# Designing a minibinder for a Mycoplasmopsis felis DegV family protein

Target, a DegV family protein from Mycoplasmopsis felis: MKNIAIVVDSSCGLTENQAKKLDLFYLPLMIEVDGKVYREGIDVSSENLFEVFTLKSSKATTSATPIGYASELFTELSKKYDYIVVFPISQYLSSQYKFLKTLEKDFDKLRIIESVNISFTILEQINRFKDIYSKTQDIQKAIDECSNEIMN

Starting binder: GKVEKAIEAIEEFMRGNPKESYKKIEKLVKELSEEELEEVFKRLREMIKKGEFGAVLFRIVINVFEIHNDAQ

This is the structural model for those sequences.
């Protein structure tokens, strides 16, 4: 049995604390409102979004996880796990997938799942991955098959 | 009207067809008046309050604001 670290970003709908309770590692996506940067699922969530952002804000944007943060996490996980499997925000919503994919050349244990999903469907994809892997012990099959069935 | 169509597109997006639904959201949001945008945000706030679609809904709120603001 291989030891697998499962990593999500904030697009899965969990806060960092909720992800930790599910044994998931976490990459915050970023939000900038009027020059101040917030970590999704850490500094801002559904509970306080409208305290941070109003229609009178002059600028609000989203961005990917900082590369230094991601690289540091993958470095630490590589010491403890046989594989690092990342389920990122849909590539149709963010450059996160494409950006993280470039890190595979630096981390031979890293597997970035091609995602067309957001919110609870990412969590369903993770559960499918775990189920396939637990039954087959074939990580490549789990990677391939967890992605192909989420398009609906 | 326009508000209802925008909300329907956001809900479709959240149900798992983000590629086509996001393009539809962009088109519809660009055409909203400020009053219509305020109504969309009111409805999104109610959905967030009910716990619908989880934390990702606030990312949608920011994206909708950005789309509309850039079109003005």
């Amino acid at each position: 049995m291989k030891n697998i670290a499962i990593v999500v970003d904030s697009s899965c709908g969990l806060t960092e604390n909720q992800a930790k309770k599910l044994d998931l590692f976490y990459l915050p996506l970023m939000i900038e409102v009027d020059g101040k940067v917030y970590r999704e699922g850490i500094d801002v969530s559904s509970e306080n979004l409208f305290e941070v952002f109003t229609l009178k804000s002059s600028k609000a944007t989203t961005s990917a996880t900082p590369i230094g943060y991601a690289s540091e996490l993958f470095t630490e996980l590589s010491k403890k796990y046989d594989y690092i499997v990342v389920f990122p925000i849909s590539q149709y919503l963010s450059s996160q997938y494409k950006f993280l994919k470039t890190l595979e050349k630096d981390f031979d244990k890293l597997r970035i799942i091609e995602s067309v999903n957001i919110s609870f469907t990412i969590l369903e994809q993770i559960n499918r991955f775990k189920d396939i892997y637990s039954k087959t012990q074939d990580i490549q099959k789990a990677i391939d098959e967890c992605s192909n069935e989420i398009m609906n | 009207g326009k508000v209802e169509k925008a909300i329907e597109a956001i809900e479709e997006f959240m149900r798992g067809n983000p590629k086509e639904s996001y393009k539809k959201i962009e088109k519809l949001v660009k055409e909203l008046s400020e009053e219509e945008l305020e109504e969309v945000f009111k409805r999104l706030r109610e959905m967030i309050k009910k716990g619908e679609f989880g934390a990702v809904l606030f990312r949608i709120v920011i994206n909708v604001f950005e789309i509309h603001n850039d079109a003005q």

All structures here are computer models, and the binding outcomes drawn from them are predictions, not measurements.

1. Binder A55, in helix 4, rests against target G13. How does A55V compare with the starting design, our first template? The two rank about equally, so the template stays. Valine adds contact with target L14 and a backbone hydrogen bond to G13, suggesting room for a larger side chain but little reward for it.

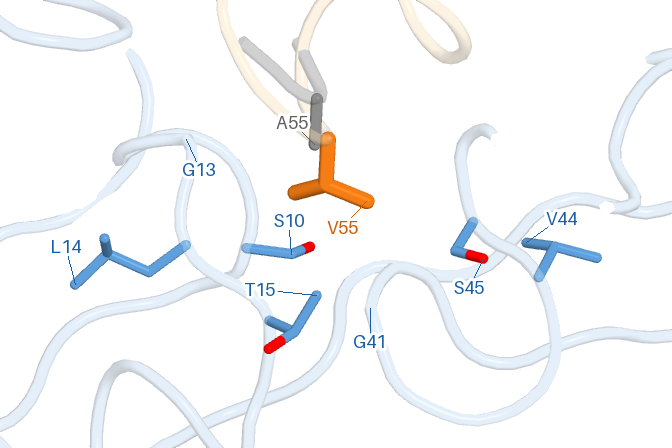
A55V near target G13 and L14, with the old side chain gray, the new one orange and target residues blue, as in all close-ups. Dashes in these pictures mark polar contacts in a single prediction; the discussion ignores those that don't recur across predictions.

2. In binder helix 3, F41 lies against target F53 and L55. What does F41M do? The modelled interface is no better or worse, and the template is kept. Methionine touches only L55, so an aromatic ring seems dispensable here.

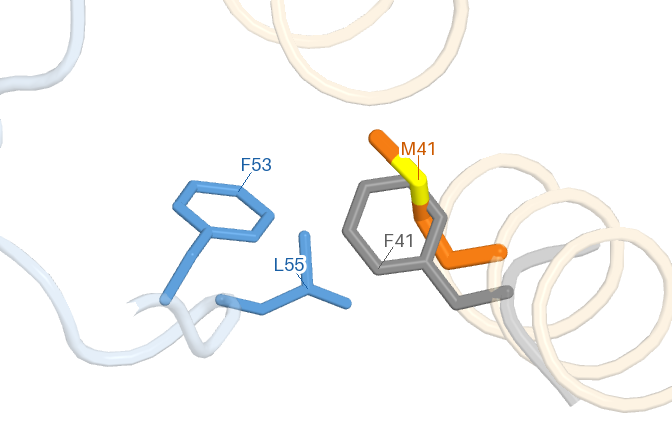
F41M beside target F53 and L55.

3. R59, in binder helix 4, forms a salt bridge with target E40, hydrogen-bonds to T62 and contacts L29 and I89. How does R59H fare? It scores level with the template and is not adopted. Histidine still touches L29, T62 and I89 and hydrogen-bonds to E40, which may compensate for the lost salt bridge.

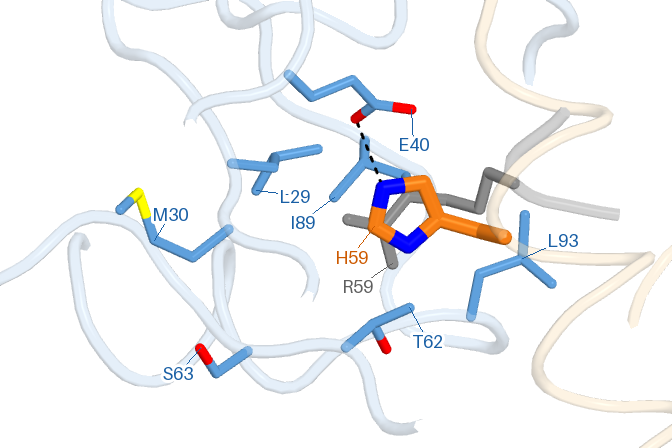
R59H among target L29, E40, T62 and I89.

4. Binder I48, in helix 3, meets target S46 and F50. In helix 4, I62 covers target F53 and the A60–T62 strand, while N63 grazes T62. What follows from I48V/I62R/N63D? The variant ranks lower and is dropped. It cannot be placed reliably on the target. Arginine may fit poorly on the largely nonpolar surface under position 62, but the three effects cannot be separated.

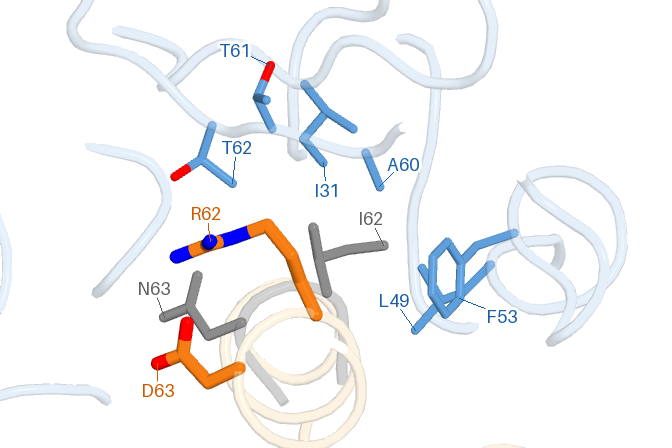
I62R and N63D with target F53, A60, T61 and T62.

5. P18, in binder helix 2, only brushes target V116. Does P18A matter? The ranking hardly moves, and proline stays. Alanine contacts target Y92, apparently too modest an interaction to make a difference.

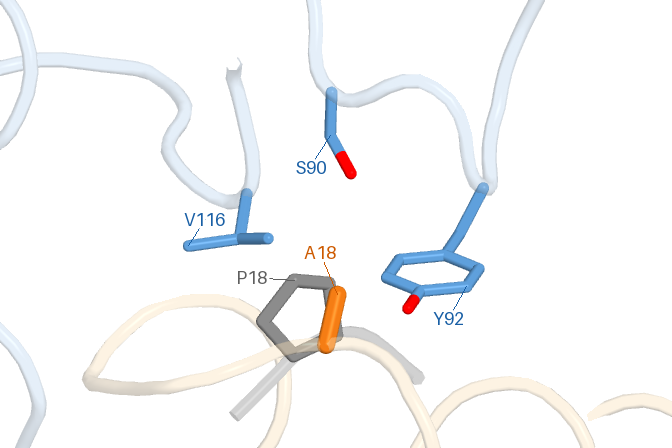
P18A near target S90, Y92 and V116.

6. What if the same proline, at the fringe of target V116, is replaced through P18I? This variant also ties with the template, which is retained. Isoleucine reaches target Y92, N117 and I118, so more nonpolar contact at this position does not seem sufficient for a gain.

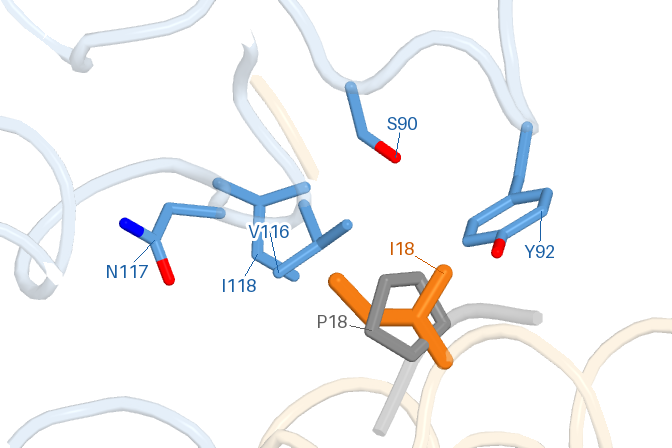
P18I near target Y92, N117 and I118.

7. Binder L37, in helix 3, leans on L55 in a target loop. What is the effect of L37M? The modelled interface holds steady, and the template is unchanged. Methionine keeps the contact, probably because it offers a similarly sized hydrophobic side chain.

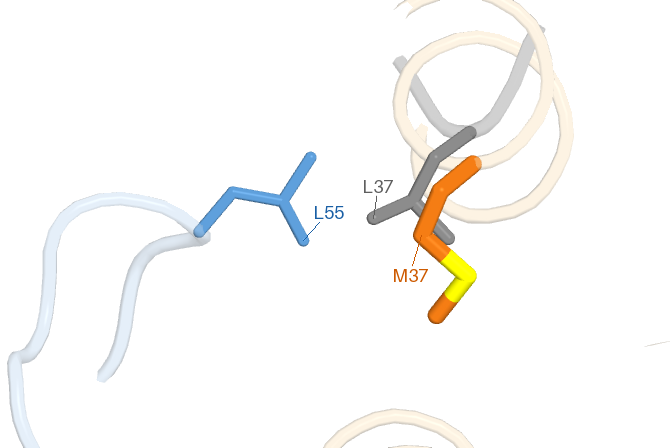
L37M beside target L55.

8. F13, in binder helix 1, touches target L93 and I118. Where does F13V rank? It comes out about even and is not carried forward. Valine retains L93 and gives up I118, suggesting that the ring's longer reach contributes little in this template.

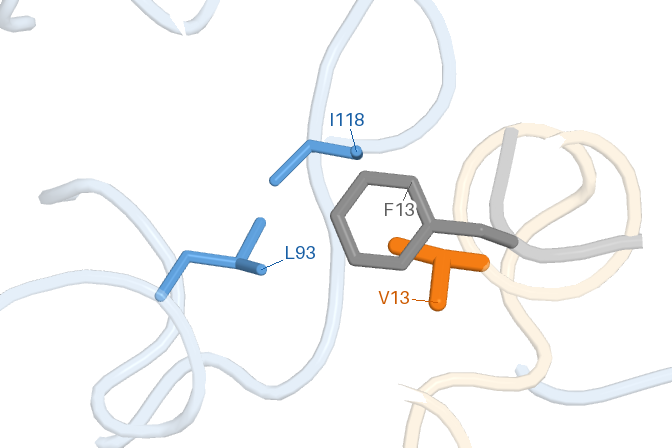
F13V with target L93 and I118.

9. K19, in binder helix 2, lies along target Y92. What happens with K19G? The outcome is essentially unchanged, and lysine remains. Glycine has no side chain and makes only a faint contact with Y92, so this interaction is probably peripheral.

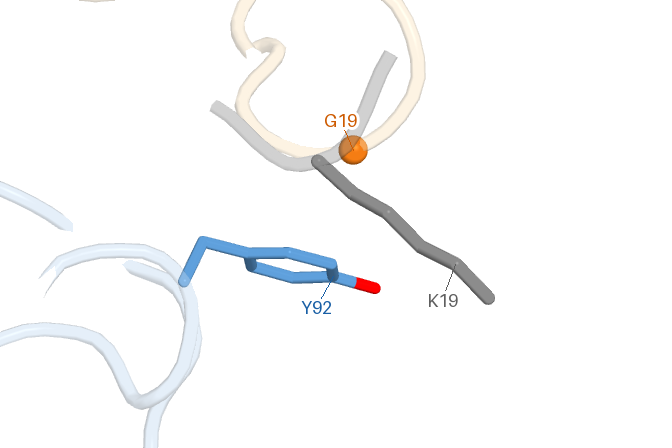
K19G beside target Y92.

10. Binder E38, in helix 3, touches target L55, and binder V56, in helix 4, touches target S11. The binder's own F53, in a loop, has no consistent partner. How does E38M/F53I/V56A perform? It scores below the template and is discarded. The prediction gives no dependable binding arrangement, so contacts cannot reveal which substitution is responsible.

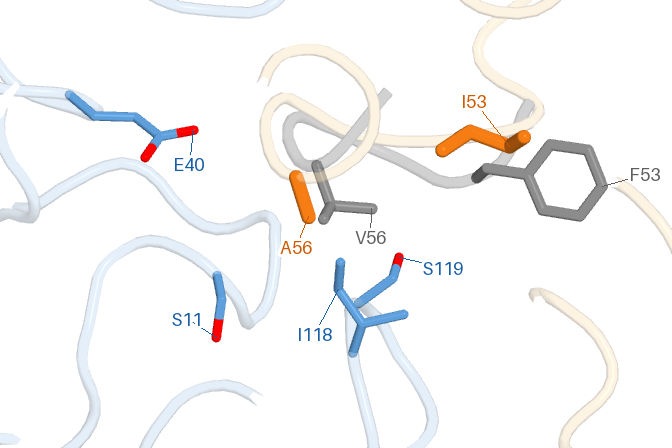
V56A and F53I with target S11, E40, I118 and S119.

11. E66, in binder helix 4, rests on target T61. What comes of E66D? The variant ranks alongside the template without replacing it. The shorter aspartate leaves T61 and just skims target A60, which suggests that this template depends little on glutamate's reach.

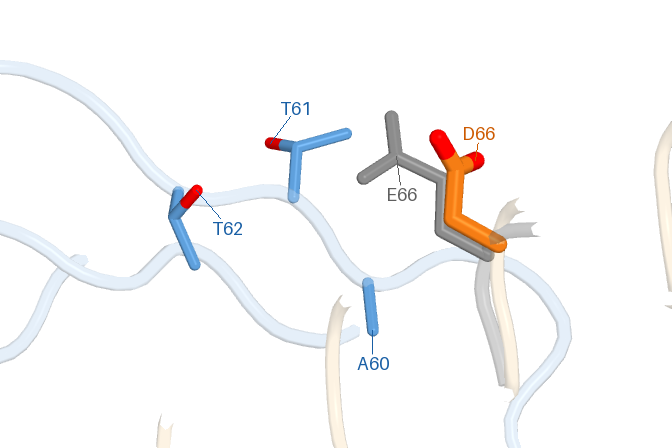
E66D beside target A60, T61 and T62.

12. Binder F13 contacts target L93 and I118, binder R59 pairs with target E40, and binder I62 covers target F53 and A60–T62. What is the result of F13Y/R59K/I62S? It ranks lower, so the template stands. No trustworthy placement emerges. As in variant 4, a polar residue replaces I62, hinting that this site needs a hydrophobic one, although neither variant tests that alone.

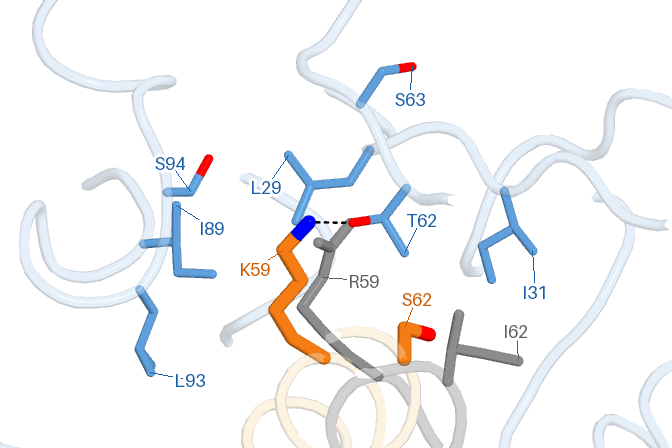
R59K and I62S with target L29, I31, T62 and I89.

13. Binder P18 brushes target V116, and binder F41 meets target F53 and L55. F58, in binder helix 4, sits against target I31, E40 and L49. How does P18T/F41M/F58N compare? The modelled interface improves, and this variant becomes the template. T18 hydrogen-bonds to target S90 and the backbone of V116, while M41 keeps L55. N58 hydrogen-bonds to the backbone of target S45 and touches S46 and L49. Binder R59 also gains a bond to the target S63 backbone. Since F41M alone was neutral, the new polar contacts are a plausible explanation, but neither P18T nor F58N is isolated.

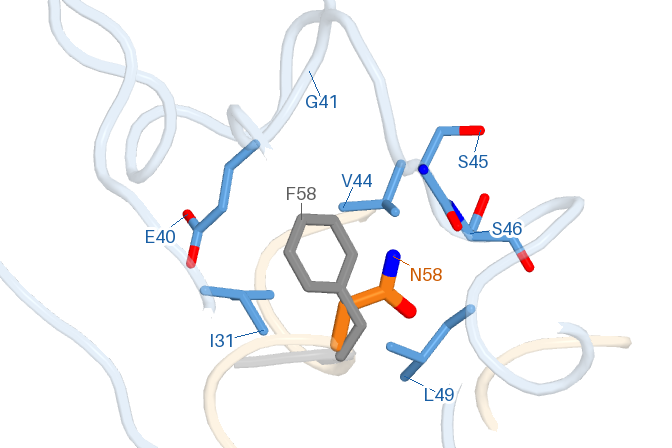
F58N among target I31, E40, S45, S46 and L49.

14. In the new template, Y22 of binder helix 2 touches target L93, binder V56 meets target S11, I118 and S119, and binder E66 rests on target T61. What does Y22G/V56Q/E66F do? The modelled interface deteriorates, and the variant is set aside. G22 loses L93 and Q56 loses S119, though F66 still touches T61. Binder F13 also parts from target I118. Thinner packing around L93 and S119 may contribute, as may a glycine that loosens the helix, but no single substitution can be blamed.

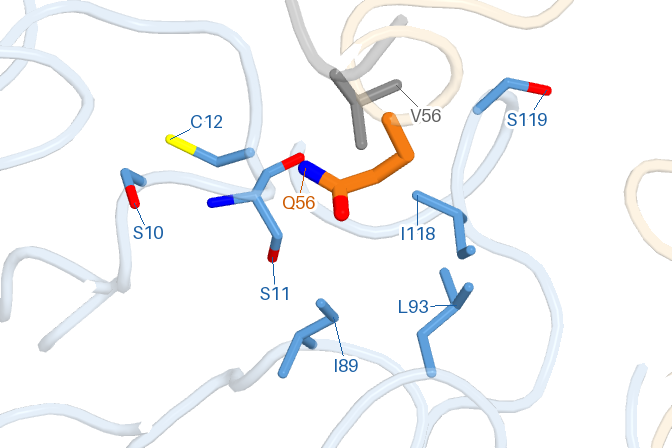
V56Q near target S11, I118 and S119.

15. Binder F13 still spans target L93 and I118. How does F13L score? It scores far above the template and takes its place. L13 touches only L93, and binder T18 gains contact with target N117. Valine kept the same L93 contact without benefit in the earlier template, so the contacts do not explain a gain this large. Leucine's shape may simply suit the altered surroundings.

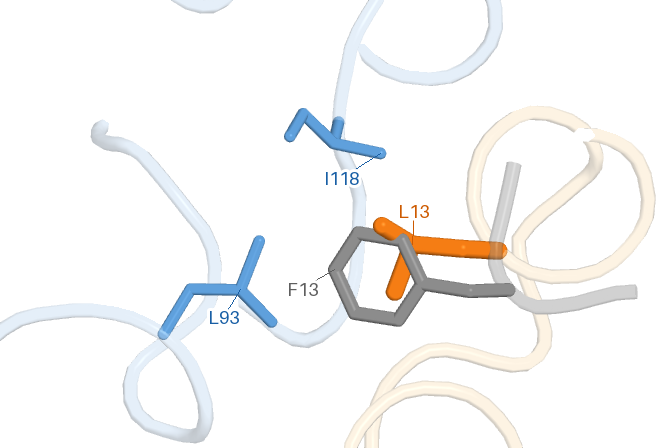
F13L with target L93 and I118.

16. Binder L37 continues to lean on target L55. What follows from L37R? The variant ranks far lower, and leucine stays. Arginine finds no lasting partner, and hydrogen bonds vanish elsewhere: binder F53 to target S119, binder A55 to target G13, and binder E66 to target T61. Given that methionine was tolerated earlier, the likely lesson is that L55 needs a nonpolar neighbor here to keep the wider interface seated.

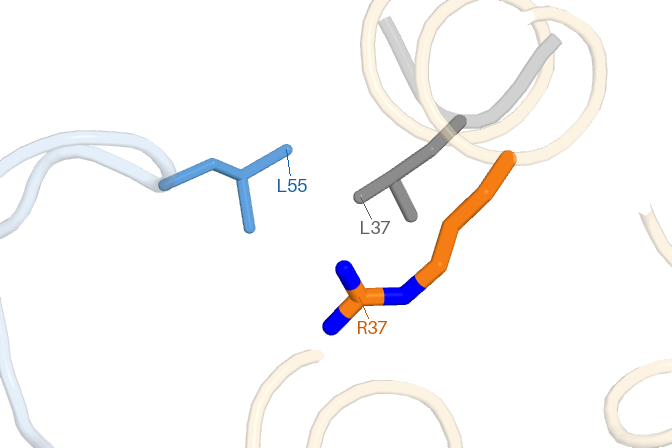
L37R beside target L55.

17. The backbone of binder F53 now hydrogen-bonds to target S119. What does F53I do on its own? It scores below the template and is rejected. Isoleucine makes only marginal contact with S119, and the bonds from binder A55 to target G13 and from binder E66 to target T61 disappear. A side chain that branches close to the backbone may reshape the loop and shift the adjoining helix. This could also have contributed in variant 10.

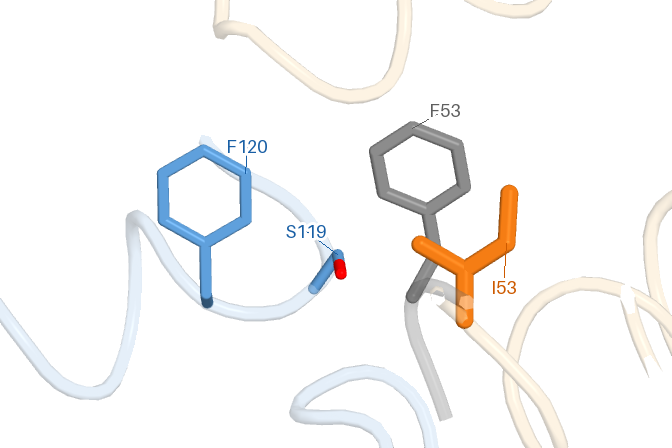
F53I near target S119 and F120.

18. F65, in binder helix 4, nestles among target F53, L55 and A60. How does F65L fare? The modelled interface deteriorates sharply, so phenylalanine is retained. Leucine reaches only target F53, and binder E66 switches its hydrogen bond from target T61 to the T62 backbone. The broad ring probably fills a space that leucine, though also hydrophobic, cannot span.

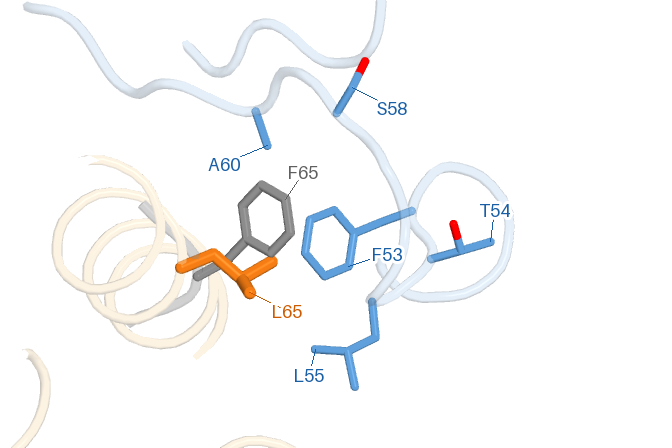
F65L among target F53, L55 and A60.

19. N69, near the end of binder helix 4, has no regular contact with the target. Where does N69K rank? It ranks higher and becomes the template. Lysine lightly touches target S57 and S58, and binder N58 gains contact with target S45. The long, charged side chain may suit this polar loop, but such light contacts leave the reason uncertain.

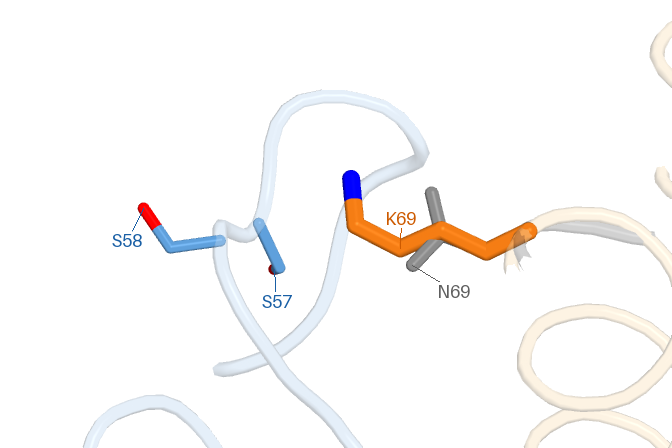
N69K near target S57 and S58.

The best design overall is variant 19, which carries F13L/P18T/F41M/F58N/N69K. It ranks far above the starting design, and its interface is predicted with confidence.

Final binder: GKVEKAIEAIEELMRGNTKESYKKIEKLVKELSEEELEEVMKRLREMIKKGEFGAVLNRIVINVFEIHKDAQ

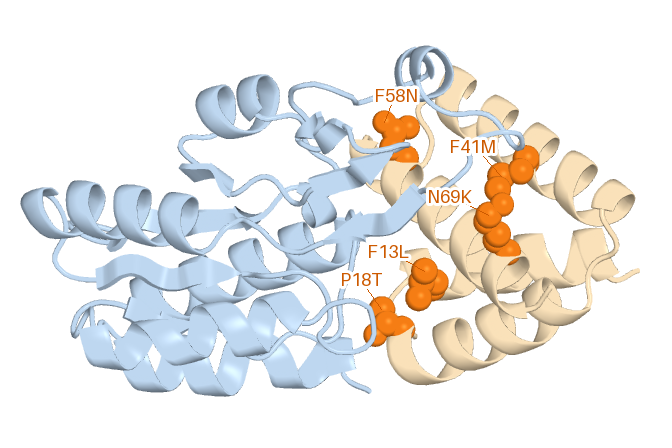
The final complex, with the target pale blue, the binder pale orange and side chains that differ from the start shown as orange spheres.

What does this target want from a binder? The predictions favor hydrophobic cover for target F50, F53, L55 and A60, supplied mainly by binder helices 3 and 4. The clearest requirements are a large ring at binder position 65 and a nonpolar residue at 37, where leucine and methionine both serve. Position 41 accepts phenylalanine or methionine. I62 also appears worth keeping, although it was changed only alongside other residues.

Around that patch, the predictions favor polar partners: binder T18 for target S90 and the V116 backbone, and binder N58 for the target backbone at S45 and S46, a pair supported only in combination. Binder position 59 pairs with target E40 as arginine or, in the starting template, histidine. Leucine is preferred at binder position 13 against target L93, phenylalanine at 53 in the loop that bonds to target S119, and lysine at 69 beside target S57 and S58.

The substitutions to avoid, on these predictions, are arginine at binder position 37, the smaller leucine at 65, isoleucine at 53 and, less certainly, polar residues at 62. Extra nonpolar bulk at 18 or 55 adds contacts without a predicted benefit.